# Editing an antibody Fv against a cyanobacterial DUF1822 protein

The target was a DUF1822 family protein from Cyanobacteriota, or possibly one domain of it.

Target sequence: MDLGLQLDNQSMILLVALSAERNSEGTAPNGEESEVKILVRVHPVPEEPHLPPNLQLNLLTEGGEILQGVRSRDRDNYIQLREFQGTPGECFAIQLTLGTNNLTETFVI

Starting heavy and light chains: VH: EVQLVQSGRGLVRPGGSLRLSCAASGFTINKYTMSWVRQGPGMGLEWVSTIIYSNGLRYYVDSVKGRFTISRDNSKDTLFLHMTSLRAEDTAVYYCAKAKDRDGGDLDLDSWGQGTLVTVSS VL: DIVMTQSPSTLSASVGDRVTITCRASQSTNDNLAWYQQKPGKAPKLLMYKVSNRHTGVPSRFSGSGSGTEFTLTISSLQTDDFATYYCQKDDDQLLTFGPGTKVEIK

Here is the predicted structure of the unmutated complex.
Amino acid sequence: MDLGLQLDNQSMILLVALSAERNSEGTAPNGEESEVKILVRVHPVPEEPHLPPNLQLNLLTEGGEILQGVRSRDRDNYIQLREFQGTPGECFAIQLTLGTNNLTETFVI
Amino acid sequence: EVQLVQSGRGLVRPGGSLRLSCAASGFTINKYTMSWVRQGPGMGLEWVSTIIYSNGLRYYVDSVKGRFTISRDNSKDTLFLHMTSLRAEDTAVYYCAKAKDRDGGDLDLDSWGQGTLVTVSS
Amino acid sequence: DIVMTQSPSTLSASVGDRVTITCRASQSTNDNLAWYQQKPGKAPKLLMYKVSNRHTGVPSRFSGSGSGTEFTLTISSLQTDDFATYYCQKDDDQLLTFGPGTKVEIK
């Protein structure tokens, strides 16, 4: 899923990609849950070659605690969180910060 | 009093499957981040997997991705590690462990189970 | 990915000695560094967290220090109960990395 965002007058694209995890047997390992791999990336709009520097991308708990984060440098083509897994019905939140501005989006798996 | 009591048995052939369990008492399992840590024979500690207290998001060491699944049953306060496609290098004592802080993201492991030996051999 | 090293790998000491164990991270990240004690056949025990905080019940002879890429565990006066293997552990973005361990043996 691609989401066009604007933060501090900078446009960017948030990518949230979900894929099903299967073991070698073609089912979830415990047979009771479907695990989903989640990849979160931010990249510039097509018109721009690079992200603005010091863009902070964070994964949050429901309580607003940062689980992981990454910050863009001067000439990054994208930034990306370490992949994580979850199950359908679970929620996570993504925070983007640039300067004094921030934006938080909530997702349901 | 906090306790983690592990069960499960651990002699399997390569390619086999096994589910480890870790029963918690003295705390509510989904209020603490929970982890599995393993130790090969004569080896150091290696983190395997973590399940996050709040939303149940999961993290794995690269060597087990796609093969191992961490899960919990909150009604029984029990943590699981379901292992598939087992390899000789997965031979280890597996510990379950609780993070110190209720509703916290720090992974300081203050309570540990007794360990379960898993042996993967022909 | 962070690589953790520890030195020395093995240390021989006498009761009463001051013992220092060093843990190094390949990158400077945060100061979420813990120390664990493990005796043969037993699960690890948490000793120190966030570099310098003693966990409940840990004797005051244990102390931790450091920042950035270098951290130390110090036992000010070694006791017979302290002969064990010690591991540092770093927590970075939900990735736990343990050091290879330092075995403290009786001289």

The target's site combined hydrophobic strand residues (Leu59, Leu67, Phe84) with loops rich in glutamate (Glu35, Glu62, Glu65). Numbering ran sequentially along each chain, not by an antibody scheme. All structures and binding changes here were computed predictions, with nothing measured at the bench. Each variant was built on and compared with the current lead, initially the starting design.

## Heavy-chain R58T

With R58T, the binder was predicted to bind far less avidly. In CDR-H2, Arg58 had formed salt bridges with target Glu33 and Glu35 and lain against Gln85, to which it was also hydrogen-bonded backbone to backbone. The variant could not be docked reliably, probably because threonine is too short and uncharged to engage those glutamates.

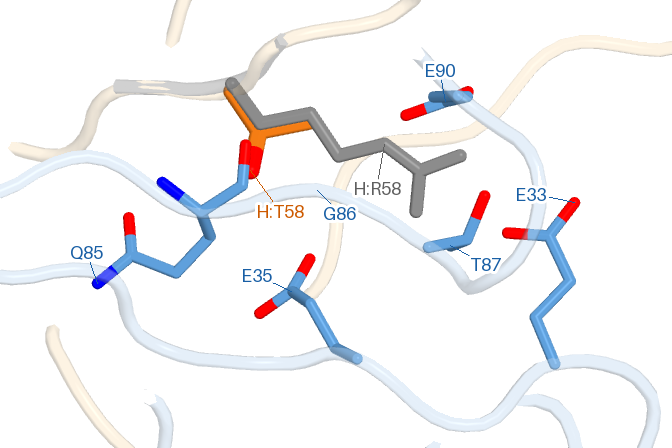
Heavy-chain R58T overlaid on the lead's pose, with the old side chain gray, the new one orange, and target residues including Glu33, Glu35 and Gln85 blue. Only one of the repeated predictions is pictured each time, with dashes for its possible hydrogen bonds; the text counts only contacts that most of the models share.

## Heavy-chain D101S

The D101S variant was expected to bind about as well as the current lead. Neither side chain at this CDR-H3 position touched the target consistently. Elsewhere, heavy-chain Gly105 lost its hydrogen bond to target Glu65 and heavy-chain Asp103 approached that glutamate, at no evident net cost.

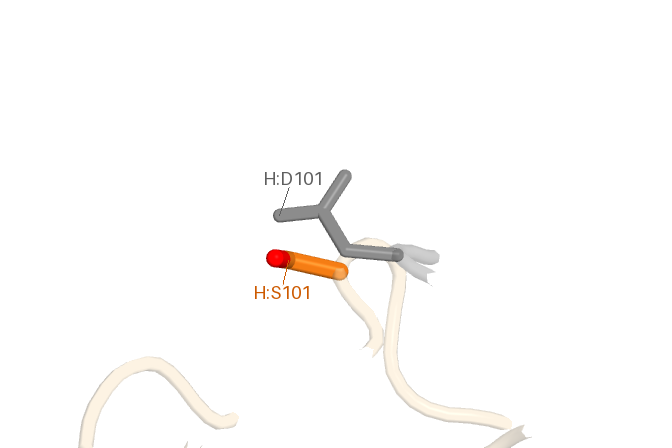
Heavy-chain D101S, with no target residue near enough to draw.

## Heavy-chain Y59H

Relative to the current lead, Y59H bound much worse in the prediction. Tyr59 of CDR-H2 had hydrogen-bonded to target Gln68 and rested against Phe84. Histidine gave no trustworthy complex, suggesting that its smaller, more polar ring could not fill both roles.

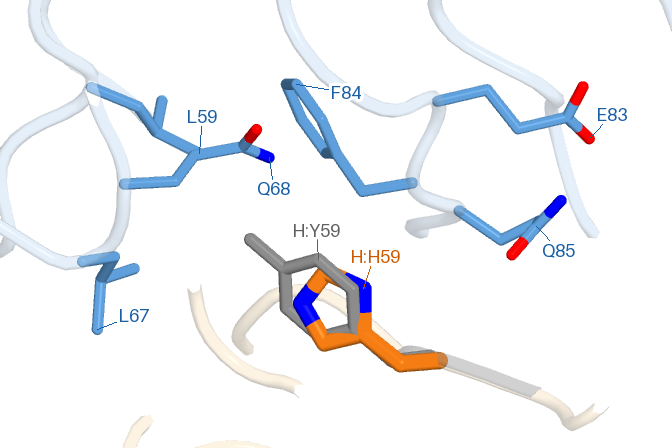
Heavy-chain Y59H overlaid on the lead's pose, near target Leu67, Gln68 and Phe84.

## Heavy-chain S54D

When S54D was applied, modelled binding weakened sharply. Ser54 of CDR-H2 had only grazed target Thr61 and Glu62, yet the variant found no dependable placement. Aspartate may have brought both extra bulk and a repulsive charge beside Glu62.

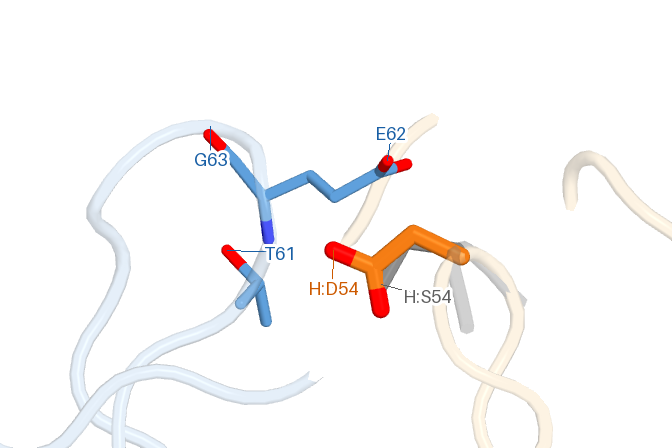
Heavy-chain S54D overlaid on the lead's pose, near target Thr61, Glu62 and Gly63.

## Heavy-chain N55L

If N55L were made, the prediction indicated, binding would be compromised. Asn55 of CDR-H2 had hydrogen-bonded to the backbone of target Cys91, which a leucine side chain cannot do. Leucine leaned on Glu62 instead, and light-chain Asp1 gained a salt bridge with target Arg82, but these apparently did not make up the loss.

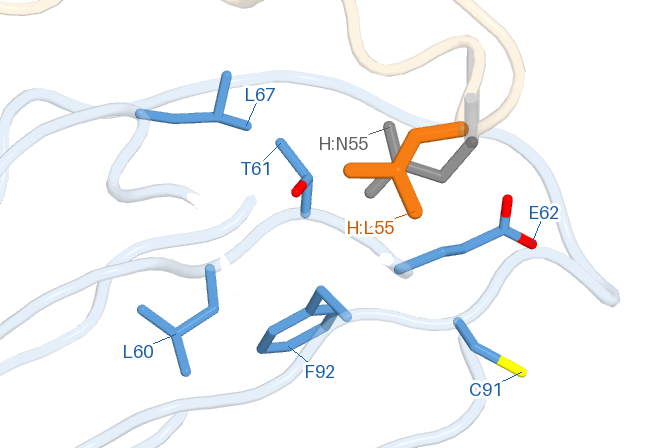
Heavy-chain N55L near target Glu62, Cys91 and Phe92.

## Light-chain D92E

With D92E, predicted binding stayed much as before. Asp92 of CDR-L3 had brushed target Arg82, whereas glutamate made no lasting contact. Light-chain Asp1 again paired with Arg82. The original contact was probably too marginal to be missed.

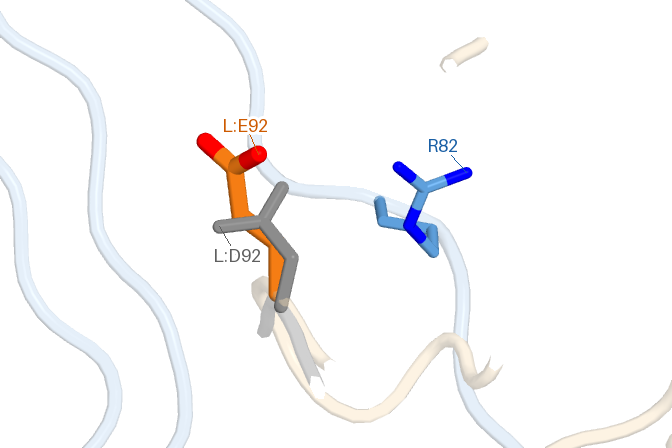
Light-chain D92E beside target Arg82.

## Heavy-chain D103H

The D103H variant was predicted to be far less able to bind. Asp103 of CDR-H3 had made only glancing contact with target Glu65, yet histidine left the binding arrangement uncertain. The contacts did not explain so large an effect.

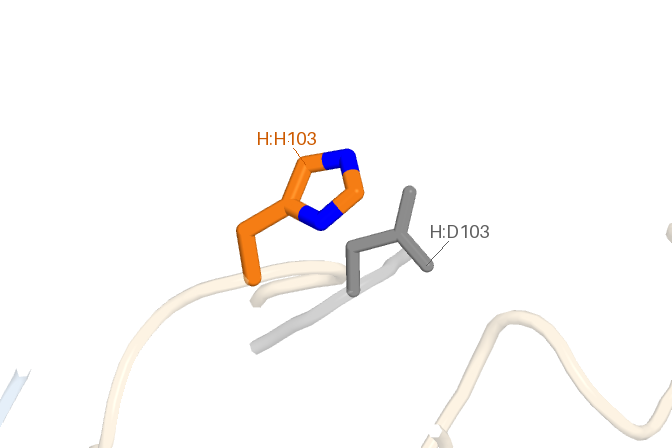
Heavy-chain D103H, with no target residue within drawing range.

## Heavy-chain R58G

Relative to the current lead, R58G was computed to bind far worse. Glycine removed the side chain that had reached target Glu33 and Glu35 and covered Gln85, and no convincing complex emerged. Both glycine and threonine retain a backbone able to pair with Gln85, so the arginine side chain itself seemed necessary.

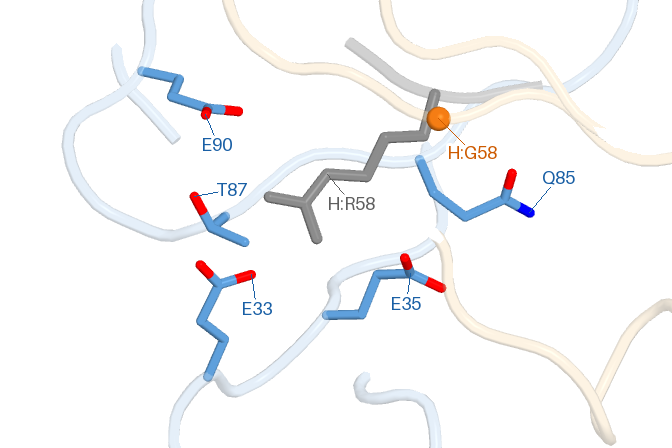
Heavy-chain R58G overlaid on the lead's pose, near target Glu33, Glu35 and Gln85.

## Heavy-chain G105A

When G105A was applied, predicted binding strengthened. Alanine kept this CDR-H3 position's backbone hydrogen bond to target Glu65 and added packing against the same residue. Its methyl group may have filled a small gap or steadied the loop. This variant became the current lead.

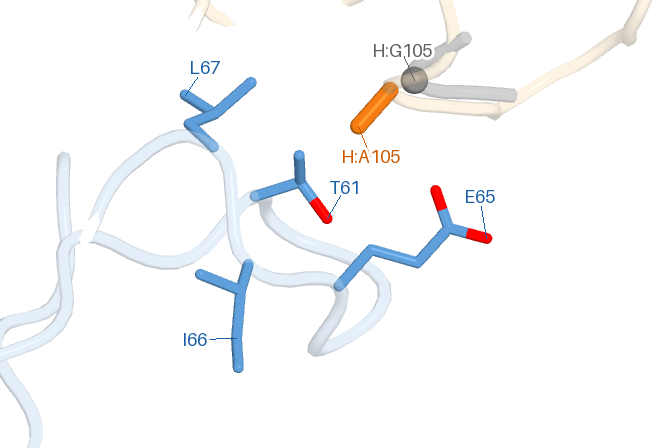
Heavy-chain G105A near target Thr61, Glu65 and Leu67.

## Light-chain D93N

If D93N were made, binding was expected to be severely compromised. Asp93 of CDR-L3 had sat against target Gln68, hydrogen-bonded to the Gly69 backbone, and bonded to Arg82 through its own backbone. Asparagine, although similar in size, yielded no reliable complex. The negative charge may have mattered near Arg82, though no salt bridge had been seen.

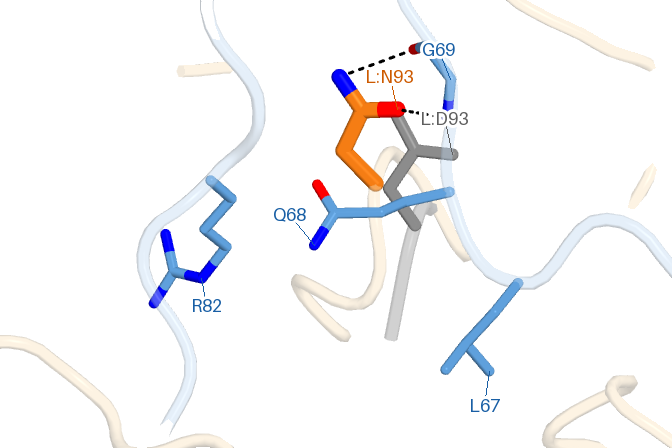
Light-chain D93N near target Gln68, Gly69 and Arg82.

## Heavy-chain S54G

With S54G, the binder was predicted to bind more avidly. In the current lead, Ser54 had hydrogen-bonded to target Glu62. Glycine merely skimmed that residue, while heavy-chain Arg58 gained a hydrogen bond to target Thr87. Extra room or backbone freedom may have let CDR-H2 settle better. This variant, which also carried G105A, became the current lead.

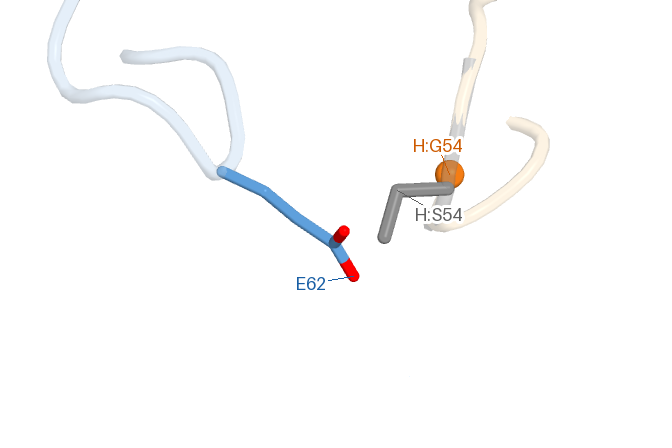
Heavy-chain S54G beside target Glu62.

## Heavy-chain G54L

The G54L variant was expected to be much less able to bind. Where glycine had lightly touched target Glu62, leucine prevented any reliable docking. Together with the serine and aspartate results, this suggested little room for a side chain here.

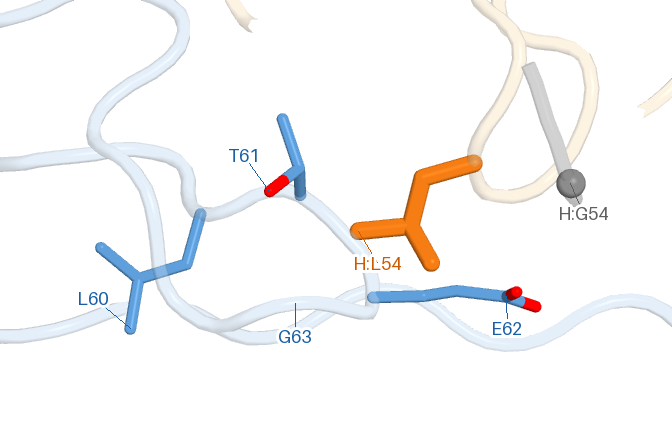
Heavy-chain G54L overlaid on the lead's pose, near target Thr61, Glu62 and Gly63.

## Heavy-chain D103R

Relative to the current lead, D103R bound about the same in the prediction. Like aspartate, arginine only grazed target Glu65, forming no salt bridge. Elsewhere, heavy-chain Asn55 gained a bond to target Glu62, light-chain Asp1 to Arg82, and light-chain Asp93 to Gly69, without net benefit. Tolerance of the opposite charge argued against lost negative charge as the explanation for D103H.

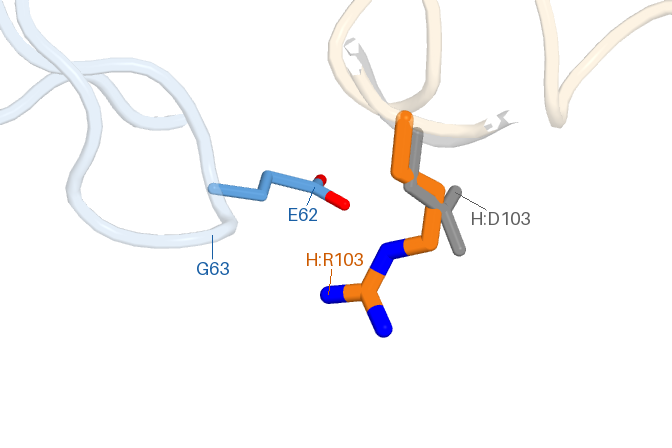
Heavy-chain D103R near target Glu62 and Gly63.

## Heavy-chain A105Y

When A105Y was applied, modelled binding weakened greatly. Tyrosine lay against target Glu65 but lost the backbone hydrogen bond to it. Heavy-chain Tyr53 also lost its hold on target Thr61 and Gly63. A spot that accommodated a methyl group was probably too tight for a ring, which disturbed the neighboring loop.

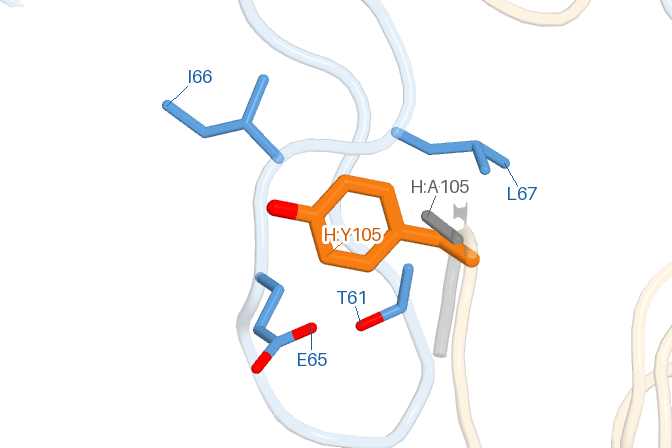
Heavy-chain A105Y near target Thr61, Glu65 and Leu67.

## Light-chain Q94G

If Q94G were made, predicted binding would be essentially untouched. Gln94 of CDR-L3 had rested on target Leu67 and hydrogen-bonded to its backbone, whereas glycine just brushed Leu67 and Gln68. The same peripheral bonds appeared as with D103R, so either they compensated or the glutamine had contributed little.

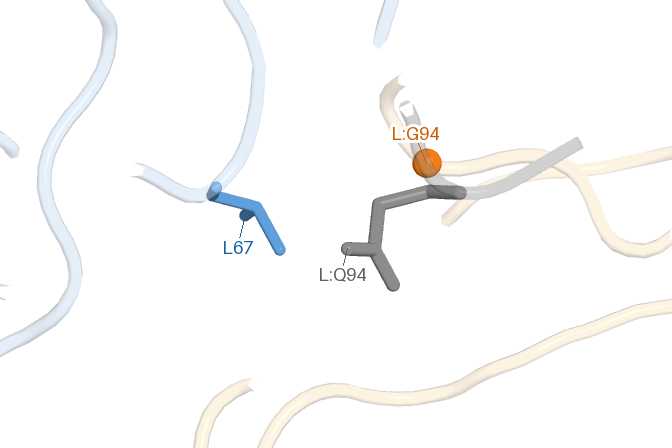
Light-chain Q94G beside target Leu67.

## Heavy-chain N55V

With N55V, the binder was expected to bind far less avidly. Valine kept asparagine's contact with target Glu62 but, like leucine, lost the hydrogen bond to Cys91. Heavy-chain Tyr53 also let go of target Gly63, and heavy-chain Arg58 lost its packing against Glu35 and its bond to Thr87. Light-chain Asp1 gained the Arg82 salt bridge. The Cys91 bond may have helped position the whole of CDR-H2.

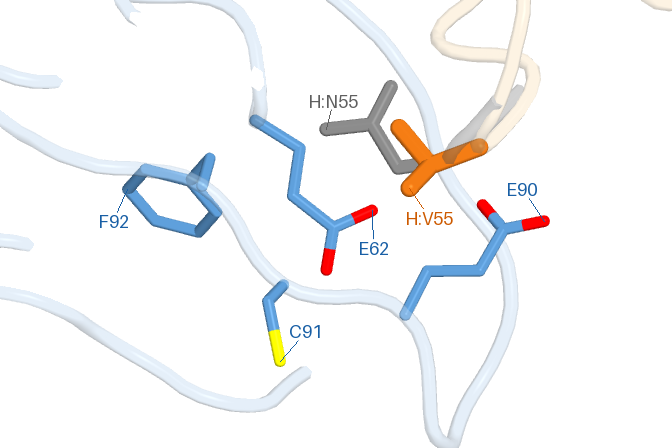
Heavy-chain N55V near target Glu62, Cys91 and Phe92.

## Heavy-chain G104D

The G104D variant was predicted to be about as able to bind as the current lead. Gly104 of CDR-H3 had scarcely met target Glu65, and aspartate put a negative charge near it, perhaps softened by solvent exposure. Heavy-chain Asn55 gained a backbone hydrogen bond to target Glu62, while heavy-chain Arg58 lost its bond to Thr87.

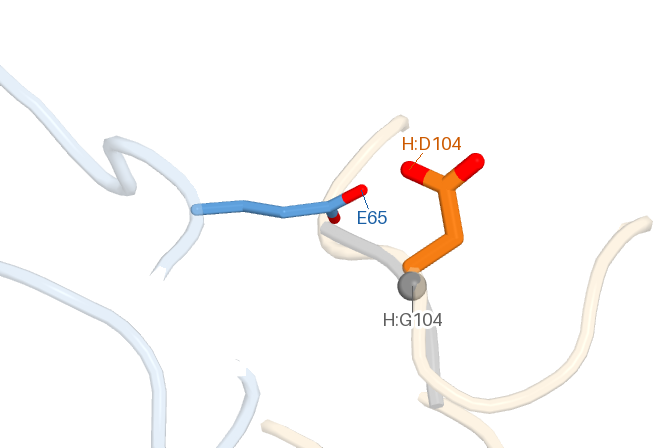
Heavy-chain G104D beside target Glu65.

## The resulting design

The best design carried only heavy-chain G105A and S54G. It was predicted to bind far better than the starting design, with a confidently modelled interface.

Final sequences: VH: EVQLVQSGRGLVRPGGSLRLSCAASGFTINKYTMSWVRQGPGMGLEWVSTIIYGNGLRYYVDSVKGRFTISRDNSKDTLFLHMTSLRAEDTAVYYCAKAKDRDGADLDLDSWGQGTLVTVSS VL: DIVMTQSPSTLSASVGDRVTITCRASQSTNDNLAWYQQKPGKAPKLLMYKVSNRHTGVPSRFSGSGSGTEFTLTISSLQTDDFATYYCQKDDDQLLTFGPGTKVEIK

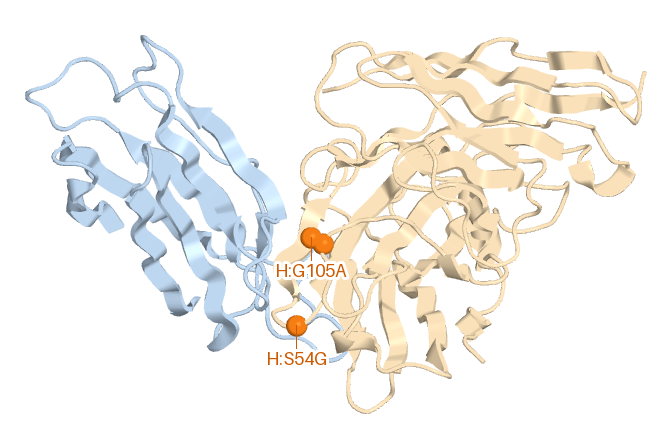
The final complex, with the target pale blue, the binder pale orange, and side chains that differ from the start as orange spheres.

## What this target wanted from a binder

The predictions favored an interface carried by CDR-H2. On the heavy chain, this meant long, positive Arg58 for the target's acidic patch around Glu35, aromatic Tyr59 for Gln68 and Phe84, and polar Asn55 for the Cys91 backbone. Heavy-chain Ile52 and Leu57 covered the hydrophobic strands and Tyr53 held Thr61, although these were never edited. On the light chain, Asp93 was preferred to its neutral amide.

Small residues were favored beside the target's Glu62 and Glu65: glycine at heavy-chain 54 and alanine at 105. The predictions argued against bulk at either position, aspartate at 54, aliphatic side chains at 55 and, for unclear reasons, histidine at 103. Heavy-chain 101 and 104 and light-chain 92 and 94 tolerated the edits tried, without predicted gain.